Designing an antibody Fv against (R)-specific enoyl-CoA hydratase

The target is (R)-specific enoyl-CoA hydratase: MNALNGYDYEDLQLGMTASFAKTITEADIELFAAASGDTNAVHLDEDFAKTTPFGGRIAHGMLTASVISAALANRLPGPGTIYLSQNVRFKAPVRPGETVQVTVTVTGLHPEKQRVALSTVGKVQDRIVVDGDALVMPTSAKPRMR

The starting Fv, with VH and VL each numbered sequentially: VH: QVQLQESGPGLVKPSETLSLTCTVSGFIDSYYNYHWVRQAPGKGLEWLGVISYSGITEYNTPFTSRLTISVDTSKNQFSLKLSSVTAADTAVYYCARGRKLVFRHWGQGTLVTVSS VL: EIVLTQSPDFQSVTPKEKVTITCRASQSVEFRLHWYQQKPDQSPKLLIKHVSQLHSGIPSRFSGSGSGTDFTLTINSLEAEDAATYYCQQTESDPVTFGQGTKLEIK

Predicted complex (target, then binder):
């Protein structure tokens, strides 16, 4: 996505939707562990992970949720959006090699401060792995008045 | 009312560099992005590339090796250079501006003919 | 890159009639589809942005609809001044691309 693209607040309508998909690789999990400091063996050590109820390595829940951020920042509203808040529920694990597809949908438009509420749902195939709601502030098409 | 005006030579020899300037009657500012679009005679529109107020560029893939877009905010101008031209580069060249890659304002266009 | 295919390439139309022009994208462009009008010997002019949002100053006889891959520009009660070539544009994916154009002429 070109950094010069995106939607202004004035371009958005209720029910507008976009999707973004990311395949979570073993390399992604290792990079996330390094960046976040979350080195729990359930994410990094297959022999250990096999002894847990998961039966094998799983991605960090927060790595899965991070795909929501990509959908908002890359797609809808896109570049220039300020991420204000996000709630999440983790519904199911994501395993190395699985593709998380996030769908975001405009659920509220708040003109006073030009804030936008979106539902945010991540799936692997038909399985919901994460869901929640976001509040963001996109760019504006109106010239600033002093 | 904002006006954009293309200027430059209307005839360029093959293998040489096509050079155009767009002058903006207002200011070049951070709310718009600035584009070049061309139209070969009898053909459709082809986007060449974009530049921001701060000089961030993106070029359409076939042109990445030949195209340079630049901006001079002190002169309210942005420019196009297309190197190694052939007859296939004969077109009307438009400058344009808008937000979020949507072209709100267009220049009147200038025909550039590439002929030996 | 995303290819936009317009239909028809050319249409001879009668004033006062409803005209429909379609644009089909090779992959989803969601809501990042825009329409331009180019009258003979003139620069293009923005008509509609983000599928259905009429640009300032554009007559209400113009409307747009669709989503994803299939989009329509509609002119209700065509006027003679609407004789022009119409282009769709997508801004979903780099590079920005246009449809091949639809030329309308008055019968």
């Amino acid at each position: 996505m070109n950094a010069l693209n995106g939607y202004d607040y004035e371009d958005l309508q209720l029910g507008m939707t976009a999707s973004f998909a990311k395949t979570i690789t073993e390399a992604d999990i290792e990079l996330f562990a390094a960046a976040s400091g979350d080195t729990n063996a359930v994410h990094l050590d297959e022999d250990f992970a096999k002894t847990t109820p998961f039966g094998g390595r799983i991605a960090h829940g927060m790595l899965t949720a991070s795909v929501i951020s990509a959908a908002l920042a890359n797609r809808l509203p896109g570049p220039g959006t300020i991420y204000l808040s996000q709630n999440v529920r983790f519904k199911a694990p994501v395993r190395p090699g699985e593709t998380v597809q996030v769908t975001v949908t405009v659920t509220g438009l708040h003109p006073e401060k030009q804030r936008v509420a979106l539902s945010t749902v991540g799936k692997v195939q038909d399985r919901i792995v994460v869901d929640g709601d976001a509040l963001v502030m996109p760019t504006s098409a109106k010239p600033r008045m002093r | 009312q904002v006006q954009l005006q293309e200027s430059g030579p209307g005839l360029v020899k093959p293998s040489e560099t096509l050079s155009l300037t767009c002058t903006v009657s207002g200011f070049i500012d951070s709310y718009y992005n600035y584009h070049w679009v061309r139209q070969a005679p009898g053909k459709g529109l082809e986007w060449l590339g974009v530049i921001s107020y701060s000089g961030i560029t993106e070029y359409n893939t076939p042109f990445t090796s030949r195209l340079t877009i630049s901006v001079d905010t002190s002169k309210n101008q942005f420019s196009l250079k297309l190197s190694s031209v052939t007859a296939a580069d004969t077109a009307v060249y438009y400058c344009a501006r808008g937000r979020k890659l949507v072209f709100r304002h267009w220049g009147q266009g200038t025909l550039v003919t590439v002929s030996s | 890159e995303i290819v936009l295919t317009q239909s028809p390439d050319f249409q001879s139309v009668t004033p006062k009639e409803k005209v429909t022009i379609t644009c089909r994208a090779s992959q989803s462009v969601e809501f990042r589809l825009h329409w331009y009008q180019q009258k003979p010997d003139q620069s293009p002019k923005l008509l509609i942005k983000h599928v259905s949002q009429l640009h300032s100053g554009i007559p209400s006889r113009f409307s747009g609809s669709g989503s994803g891959t299939d989009f329509t520009l509609t002119i209700n009660s065509l006027e003679a001044e609407d004789a022009a070539t119409y282009y769709c544009q997508q801004t979903e994916s780099d590079p920005v691309t246009f449809g091949q154009g639809t030329k309308l002429e008055i019968k």

Every structure here is predicted, and every binding outcome is computed from those models rather than measured.

1. What follows from VL His50Ile and Ser52Asn in CDR-L2, with Asp94Asn in CDR-L3? His50 rests against target Tyr7 and Asp11, Ser52 grazes target Gln13, and Asp94 grazes target Met1 and Asn2. Predicted affinity increases, and this mutant becomes the parent, the design to be altered and compared against. VL Ile50 keeps the packing, Asn94 stays marginal, and Asn52 hydrogen-bonds to target Gln13. The amide's longer reach may help, though no replacement is tested alone.

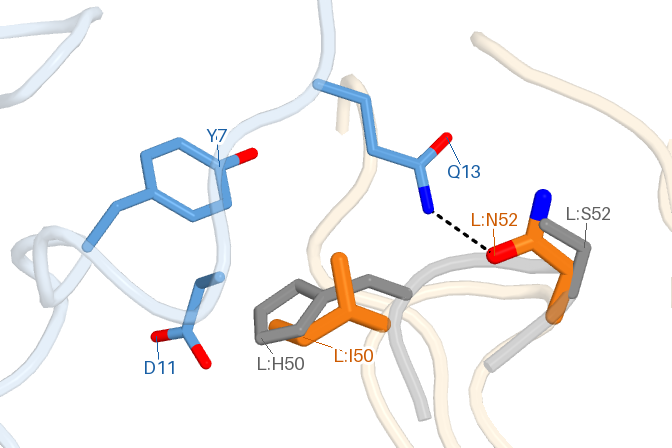
VL His50Ile and Ser52Asn beside target Tyr7, Asp11 and Gln13, with old side chains gray, new ones orange and target residues blue. The close-ups each come from a single predicted structure, whose polar contacts are dashed; some don't hold up in repeat predictions, and the text doesn't count them.

2. How does the parent respond to VH Phe27Arg and Ser30Met in CDR-H1, plus VL Asn52Asp? Phe27 lies against target Arg146, while Ser30 and Asn52 hydrogen-bond to target Arg144 and Gln13, respectively. The result is a large predicted loss. Neither new VH residue holds a steady contact, and VL Asp52 only skims target Gln13. Giving up both packing and hydrogen bonds probably accounts for the drop.

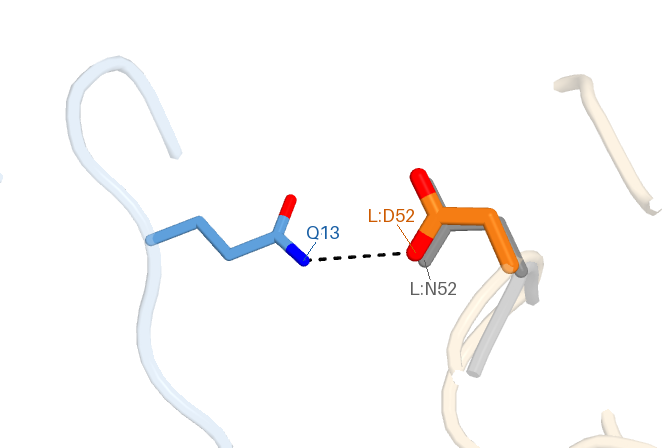
VL Asn52Asp beside target Gln13.

3. What do VH Asp29Ser in CDR-H1 and VL Phe31Ile in CDR-L1 do? Asp29 hardly reaches target Arg144, whereas Phe31 packs against target Tyr7 and Met16 and bonds to Tyr7 through its backbone. Predicted binding is greatly reduced. The mutant cannot be placed reliably, so its contacts are unknown, but a branched isoleucine may be a poor substitute for the flat ring.

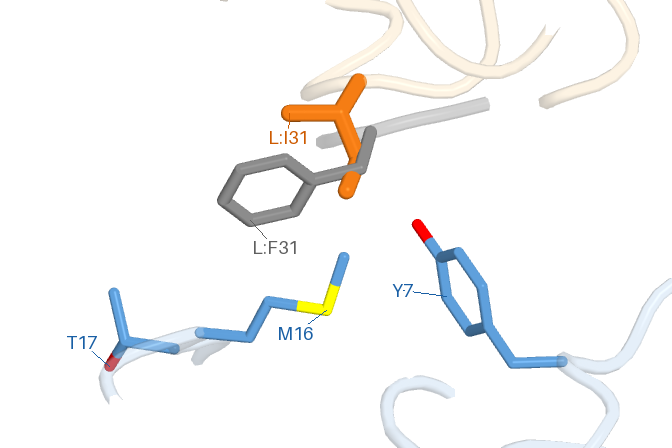
VL Phe31Ile with target Tyr7, Met16 and Thr17.

4. What happens with VH Tyr31Arg in CDR-H1 and VL Ile50Tyr, Glu92Phe (CDR-L3) and Asn94Asp? Tyr31 lies along target Ala141 to Pro143, Ile50 meets target Tyr7 and Asp11, Glu92 forms a salt bridge with target Arg75, and Asn94 grazes target Met1. There is a predicted gain, making this the new parent. VL Tyr50 keeps the packing and adds hydrogen bonds to target Asp11 and the Gly6 backbone. VL Phe92 leans on target Arg75, the restored VL Asp94 meets target Met1, and VH Arg31 makes little contact. Tyrosine's pairing of ring and hydroxyl plausibly contributes, although the gain belongs to the whole set.

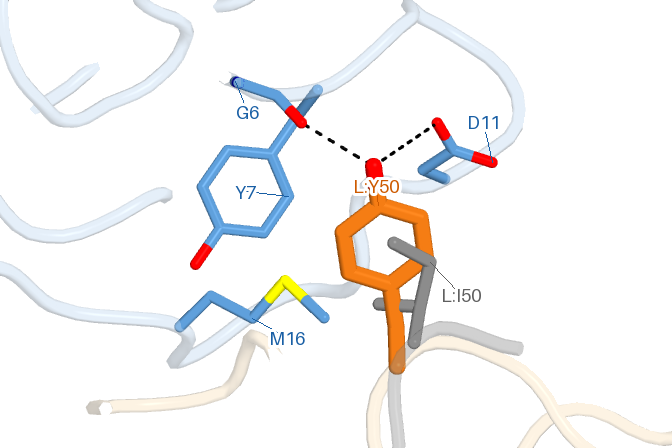
VL Ile50Tyr among target Gly6, Tyr7, Asp11 and Met16.

5. What comes of VH Val50Tyr in CDR-H2 with VL Tyr50Arg and Asn52Arg? Val50 touches target Leu4, VL Tyr50 bonds to target Gly6 and Asp11, and Asn52 now only brushes target Gln13. Predicted affinity decreases sharply. VH Tyr50 still meets target Leu4, and VL Arg52 bonds to target Gln13. VL Arg50 pairs with target Asp11, but the Gly6 bond disappears, as does the salt bridge from framework VL Lys49 to Asp11. Crowded positive charges or excess bulk at VH 50 may be responsible.

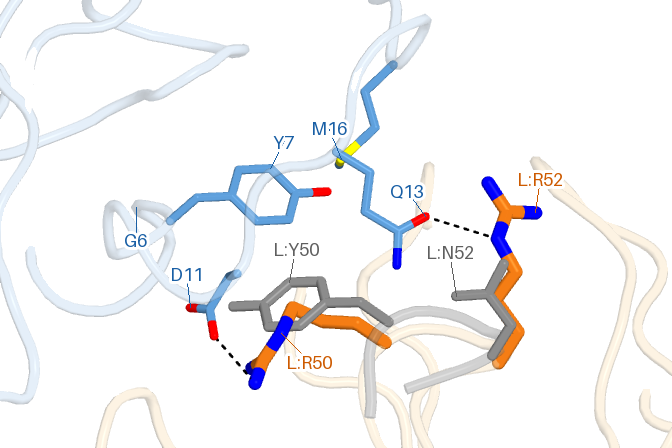
VL Tyr50Arg and Asn52Arg with target Gly6, Tyr7, Asp11 and Gln13.

6. How do VH Arg31Lys, VH Arg99Asn in CDR-H3 and VL Glu30Asp in CDR-L1 fare? Arg31 grazes target Ala141 and Pro143. Arg99 forms a salt bridge with target Asp8, bonds to the Ser140 backbone and lies against Ala141, while Glu30 contacts target Ala18 and Ser19. A large predicted loss follows. VH Lys31 and Asn99 scarcely reach the target, and VL Asp30 pairs with target Arg75 instead. A likely cause is that asparagine lacks the length and charge to engage target Asp8.

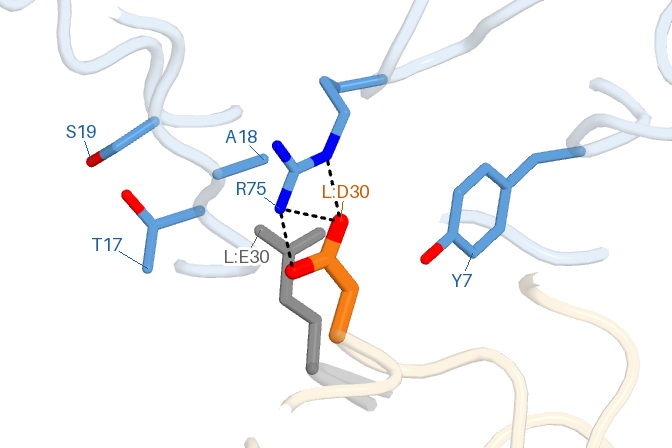
VL Glu30Asp near target Ala18, Ser19 and Arg75.

7. What is the effect of VH Asn33Gly in CDR-H1, VH Arg99Ser and VL Asn52Arg? Asn33 and Asn52 lightly touch target Leu4 and Gln13, respectively, and Arg99 pairs with target Asp8. Predicted binding is much reduced, and no dependable arrangement of the complex emerges. Serine cannot supply the salt bridge, and glycine may also loosen its loop.

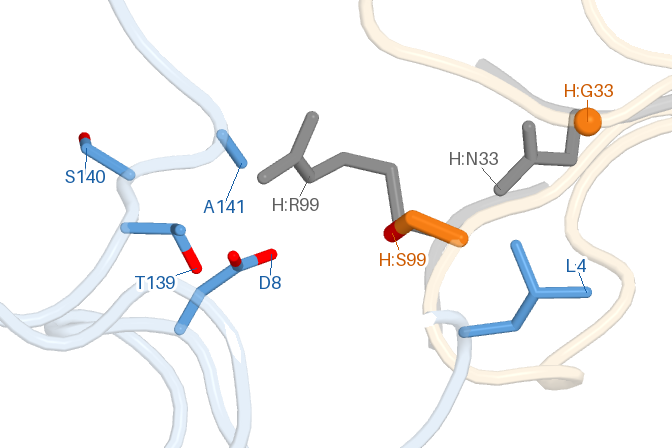
VH Arg99Ser and Asn33Gly laid onto the parent's pose, with target Leu4, Asp8, Ser140 and Ala141.

8. Where do VL Arg32Gln in CDR-L1, Tyr50His and Phe92Asp lead? Arg32 contacts target Asn5, Tyr7 and the Arg75 backbone, Tyr50 bonds to target Gly6 and Asp11, and Phe92 rests on target Arg75. Predicted binding is essentially unchanged, so the parent stays. VL His50 keeps the bond to target Asp11, VL Gln32 now supplies one to target Gly6, and VL Asp92 and Glu30 pair with target Arg75. These new contacts may offset those lost.

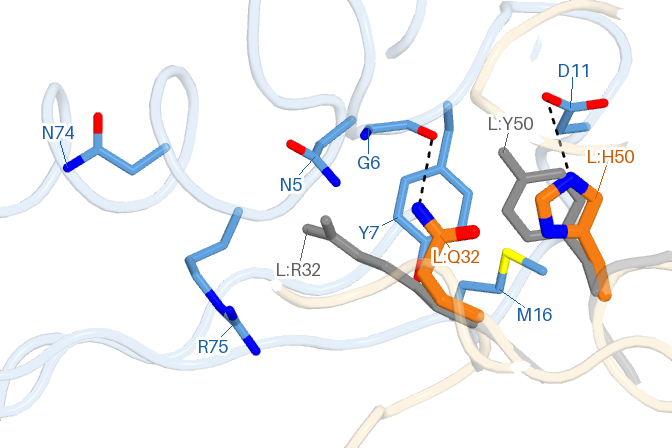
VL Arg32Gln and Tyr50His with target Asn5, Gly6, Tyr7, Asp11 and Arg75.

9. What if VH Arg99His accompanies VL Phe31Val? Arg99 engages target Asp8, Ser140 and Ala141, and Phe31 sits against target Tyr7 and Met16. Predicted affinity decreases steeply, and the model is too uncertain to read contacts from. Histidine is shorter than arginine and mostly neutral, and valine offers less surface than phenylalanine, so either could be costly.

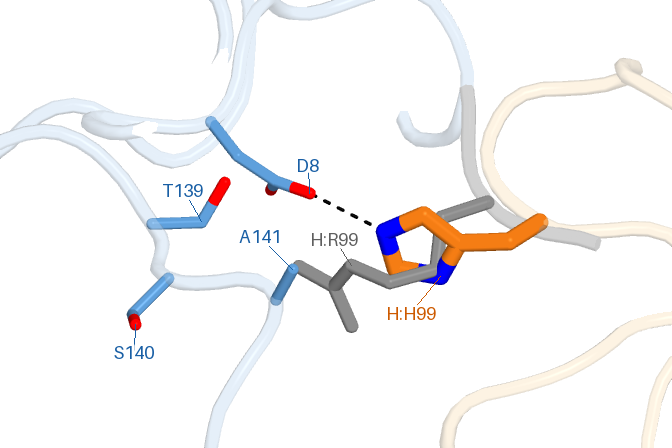
VH Arg99His with target Asp8, Thr139, Ser140 and Ala141.

10. What results from VL Asn52Gly and Phe92Ala? Asn52 brushes target Gln13, while Phe92 packs against target Arg75 and bonds through its backbone to target Asn5. Predicted affinity holds about level, and the parent is kept. VL Gly52 has no steady contact, VL Ala92 only grazes target Asn5, and VL Glu30 gains a salt bridge to target Arg75. Both old side chains seem dispensable here, perhaps because that bridge compensates.

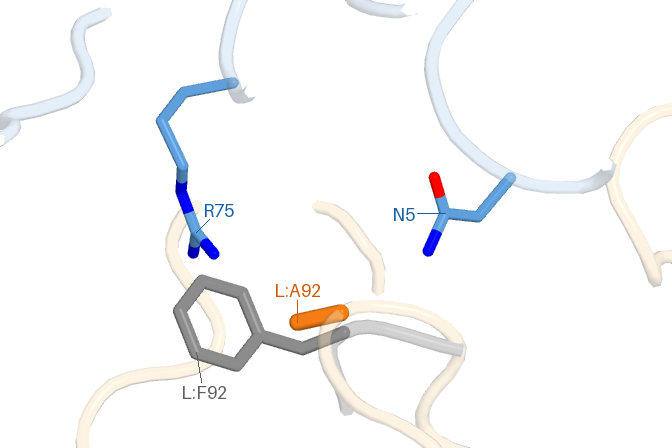
VL Phe92Ala beside target Asn5 and Arg75.

11. How does VH Glu58Ala in CDR-H2 combine with VL Tyr50His, Asn52Ser and Phe92Asp? Glu58 bonds to the target Met1 backbone and Tyr50 to target Gly6 and Asp11, while Asn52 skims target Gln13 and Phe92 rests on target Arg75. Predicted binding is reduced. VL Asp92 pairs with target Arg75, but VH Ala58 and VL His50 only pack. Unlike in mutant 8, His50 makes no bond to target Asp11 and there is no VL Gln32 to take over target Gly6, which may explain the difference.

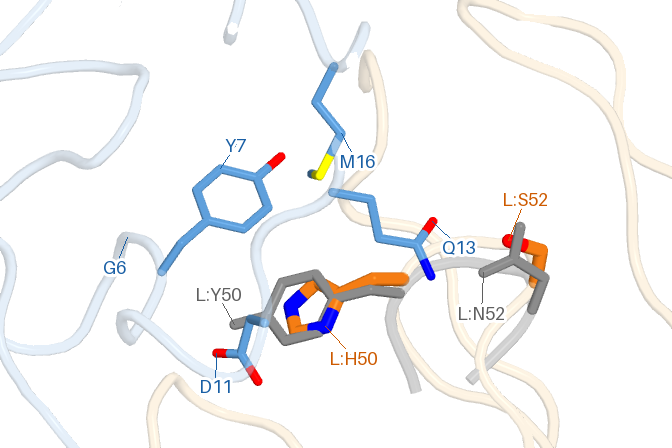
VL Tyr50His and Asn52Ser with target Gly6, Tyr7, Asp11 and Gln13.

12. What do VL Tyr50Leu and Phe92Leu bring? Tyr50 engages target Gly6, Tyr7 and Asp11, and Phe92 meets target Asn5 and Arg75. The mutant shows a predicted loss. VL Leu50 packs without hydrogen bonding, Leu92 makes only glancing contacts, and VL Phe31 loses its packing against target Tyr7. Since mutant 10 tolerates alanine at VL 92, the missing tyrosine is the likelier cause.

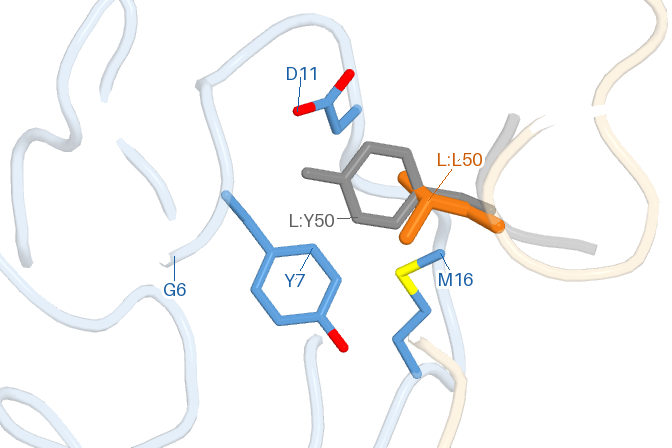
VL Tyr50Leu among target Gly6, Tyr7, Asp11 and Met16.

13. What happens when VH Glu58Phe and Arg99Gln join VL Asp94Val and Val96Trp in CDR-L3? Glu58, Asp94 and, faintly, Val96 touch target Met1, while Arg99 pairs with target Asp8. The predicted loss is large, with no trustworthy placement on the target. Glutamine removes the charge facing target Asp8, and the added rings might crowd the target's N-terminus.

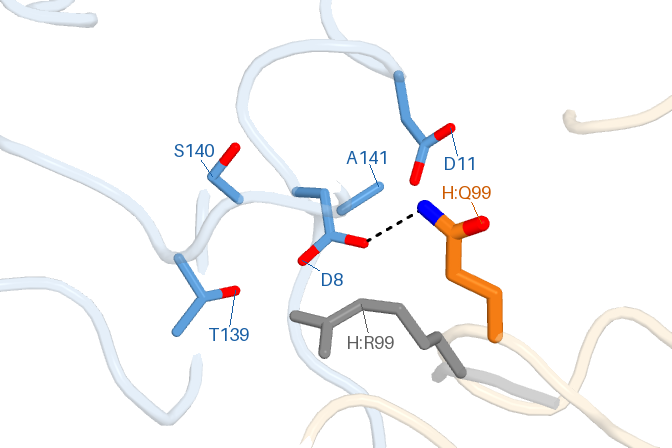
VH Arg99Gln with target Asp8, Asp11, Ser140 and Ala141.

14. How does a mutant with VH Leu101Met in CDR-H3 and VL Phe31Trp, Lys49Arg and Phe92Gln compare? Leu101 touches target Met1, Leu4 and Asn5, Phe31 meets target Tyr7 and Met16, Lys49 pairs with target Asp11, and Phe92 rests on target Arg75. Predicted binding is strongly reduced. VL Arg49 keeps the salt bridge, and VL Trp31 keeps its packing while adding a bond to the target Thr17 backbone. VH Met101 retains only target Leu4, and VL Gln92 makes little contact. Looser packing may contribute, but the contacts do not explain so large a loss.

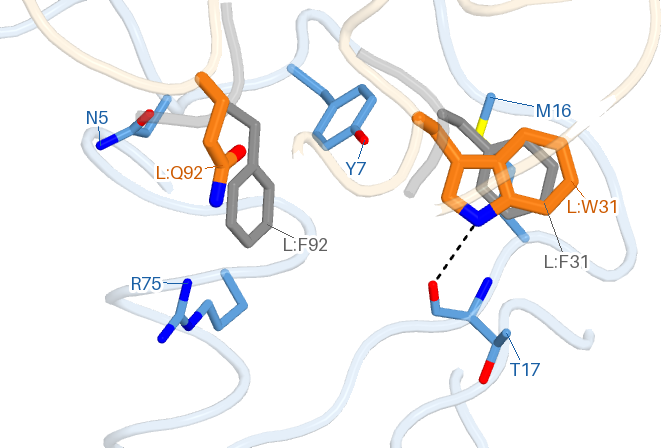
VL Phe31Trp and Phe92Gln with target Asn5, Tyr7, Met16, Thr17 and Arg75.

15. What follows from VL Arg32Lys and Asn52Asp? Arg32 packs against target Asn5 and Tyr7 and bonds to Asn5 and the Arg75 backbone, while Asn52 grazes target Gln13. Predicted affinity decreases greatly. VL Lys32 keeps the bond to target Asn5 but not to Arg75, VL Phe31 loses its packing with target Tyr7, and VL Asp52 stays marginal. Aspartate, also present in mutant 2, may be unfavorable in a loop facing target Asp11, though the lysine could equally matter.

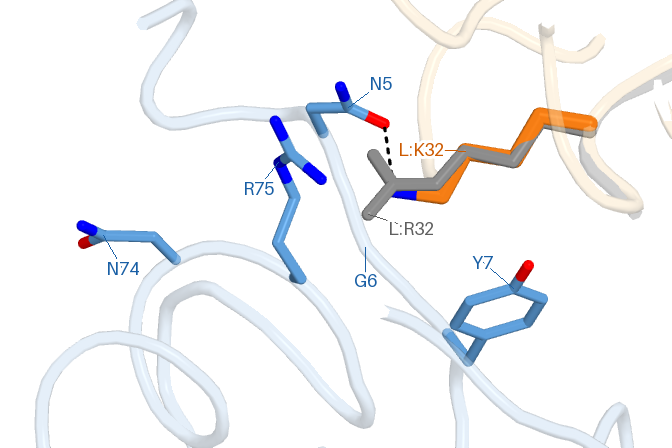
VL Arg32Lys with target Asn5, Gly6, Tyr7 and Arg75.

16. What is the effect of VH Glu58Ile with VL Arg32Gln? Glu58 bonds to the target Met1 backbone, and Arg32 contacts target Asn5, Tyr7 and Arg75. Predicted binding is improved, and both replacements are kept. VH Ile58 packs against target Asn2 and Leu4, and VH Asn33 also closes on that leucine. VL Gln32 bonds to the target Gly6 backbone and lies against Tyr7. Better nonpolar cover for target Leu4 and less positive charge near target Arg75 are both plausible reasons.

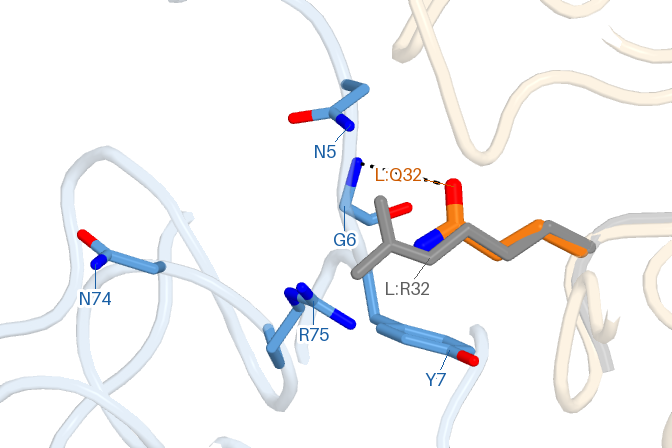
VL Arg32Gln with target Asn5, Gly6, Tyr7 and Arg75.

Mutant 16 is the best design overall, with a large predicted gain over the start and a confidently modelled interface. It carries VH Tyr31Arg and Glu58Ile, and VL Arg32Gln, His50Tyr, Ser52Asn and Glu92Phe.

Its sequence: VH: QVQLQESGPGLVKPSETLSLTCTVSGFIDSRYNYHWVRQAPGKGLEWLGVISYSGITIYNTPFTSRLTISVDTSKNQFSLKLSSVTAADTAVYYCARGRKLVFRHWGQGTLVTVSS VL: EIVLTQSPDFQSVTPKEKVTITCRASQSVEFQLHWYQQKPDQSPKLLIKYVNQLHSGIPSRFSGSGSGTDFTLTINSLEAEDAATYYCQQTFSDPVTFGQGTKLEIK

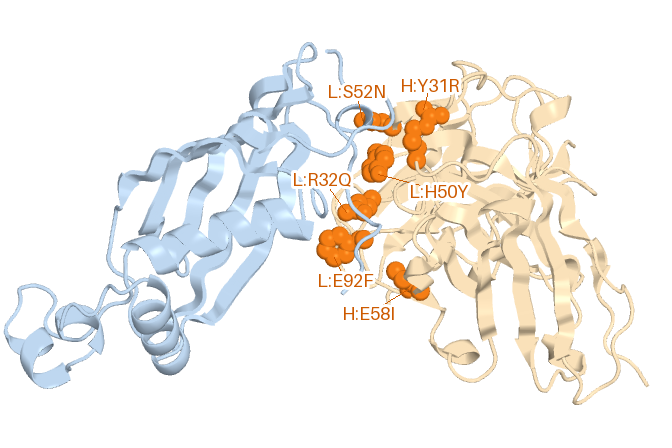
The final complex, with the target pale blue, the binder pale orange and side chains that differ from the start as orange spheres.

The predictions favor a binder that grips the target from Leu4 to Asp11. Target Asp8 and Asp11 call for positive partners, VH Arg99 and VL Lys49, while target Leu4 suits the aliphatic side chains of VH Val50, Ile58 and Leu101. Around target Tyr7, the models prefer a phenyl ring at VL 31 and a tyrosine that both packs and hydrogen-bonds at VL 50, with neutral VL Gln32 also bonding to the target Gly6 backbone. VL 52 and 92 appear more forgiving and can be small.

The predictions argue against replacing VH Arg99 or VL Phe31: every mutant that does so shows a large predicted loss, although each carries other replacements too. With the same caution, they disfavor aspartate or arginine at VL 52 and trading VL Tyr50 for leucine or arginine.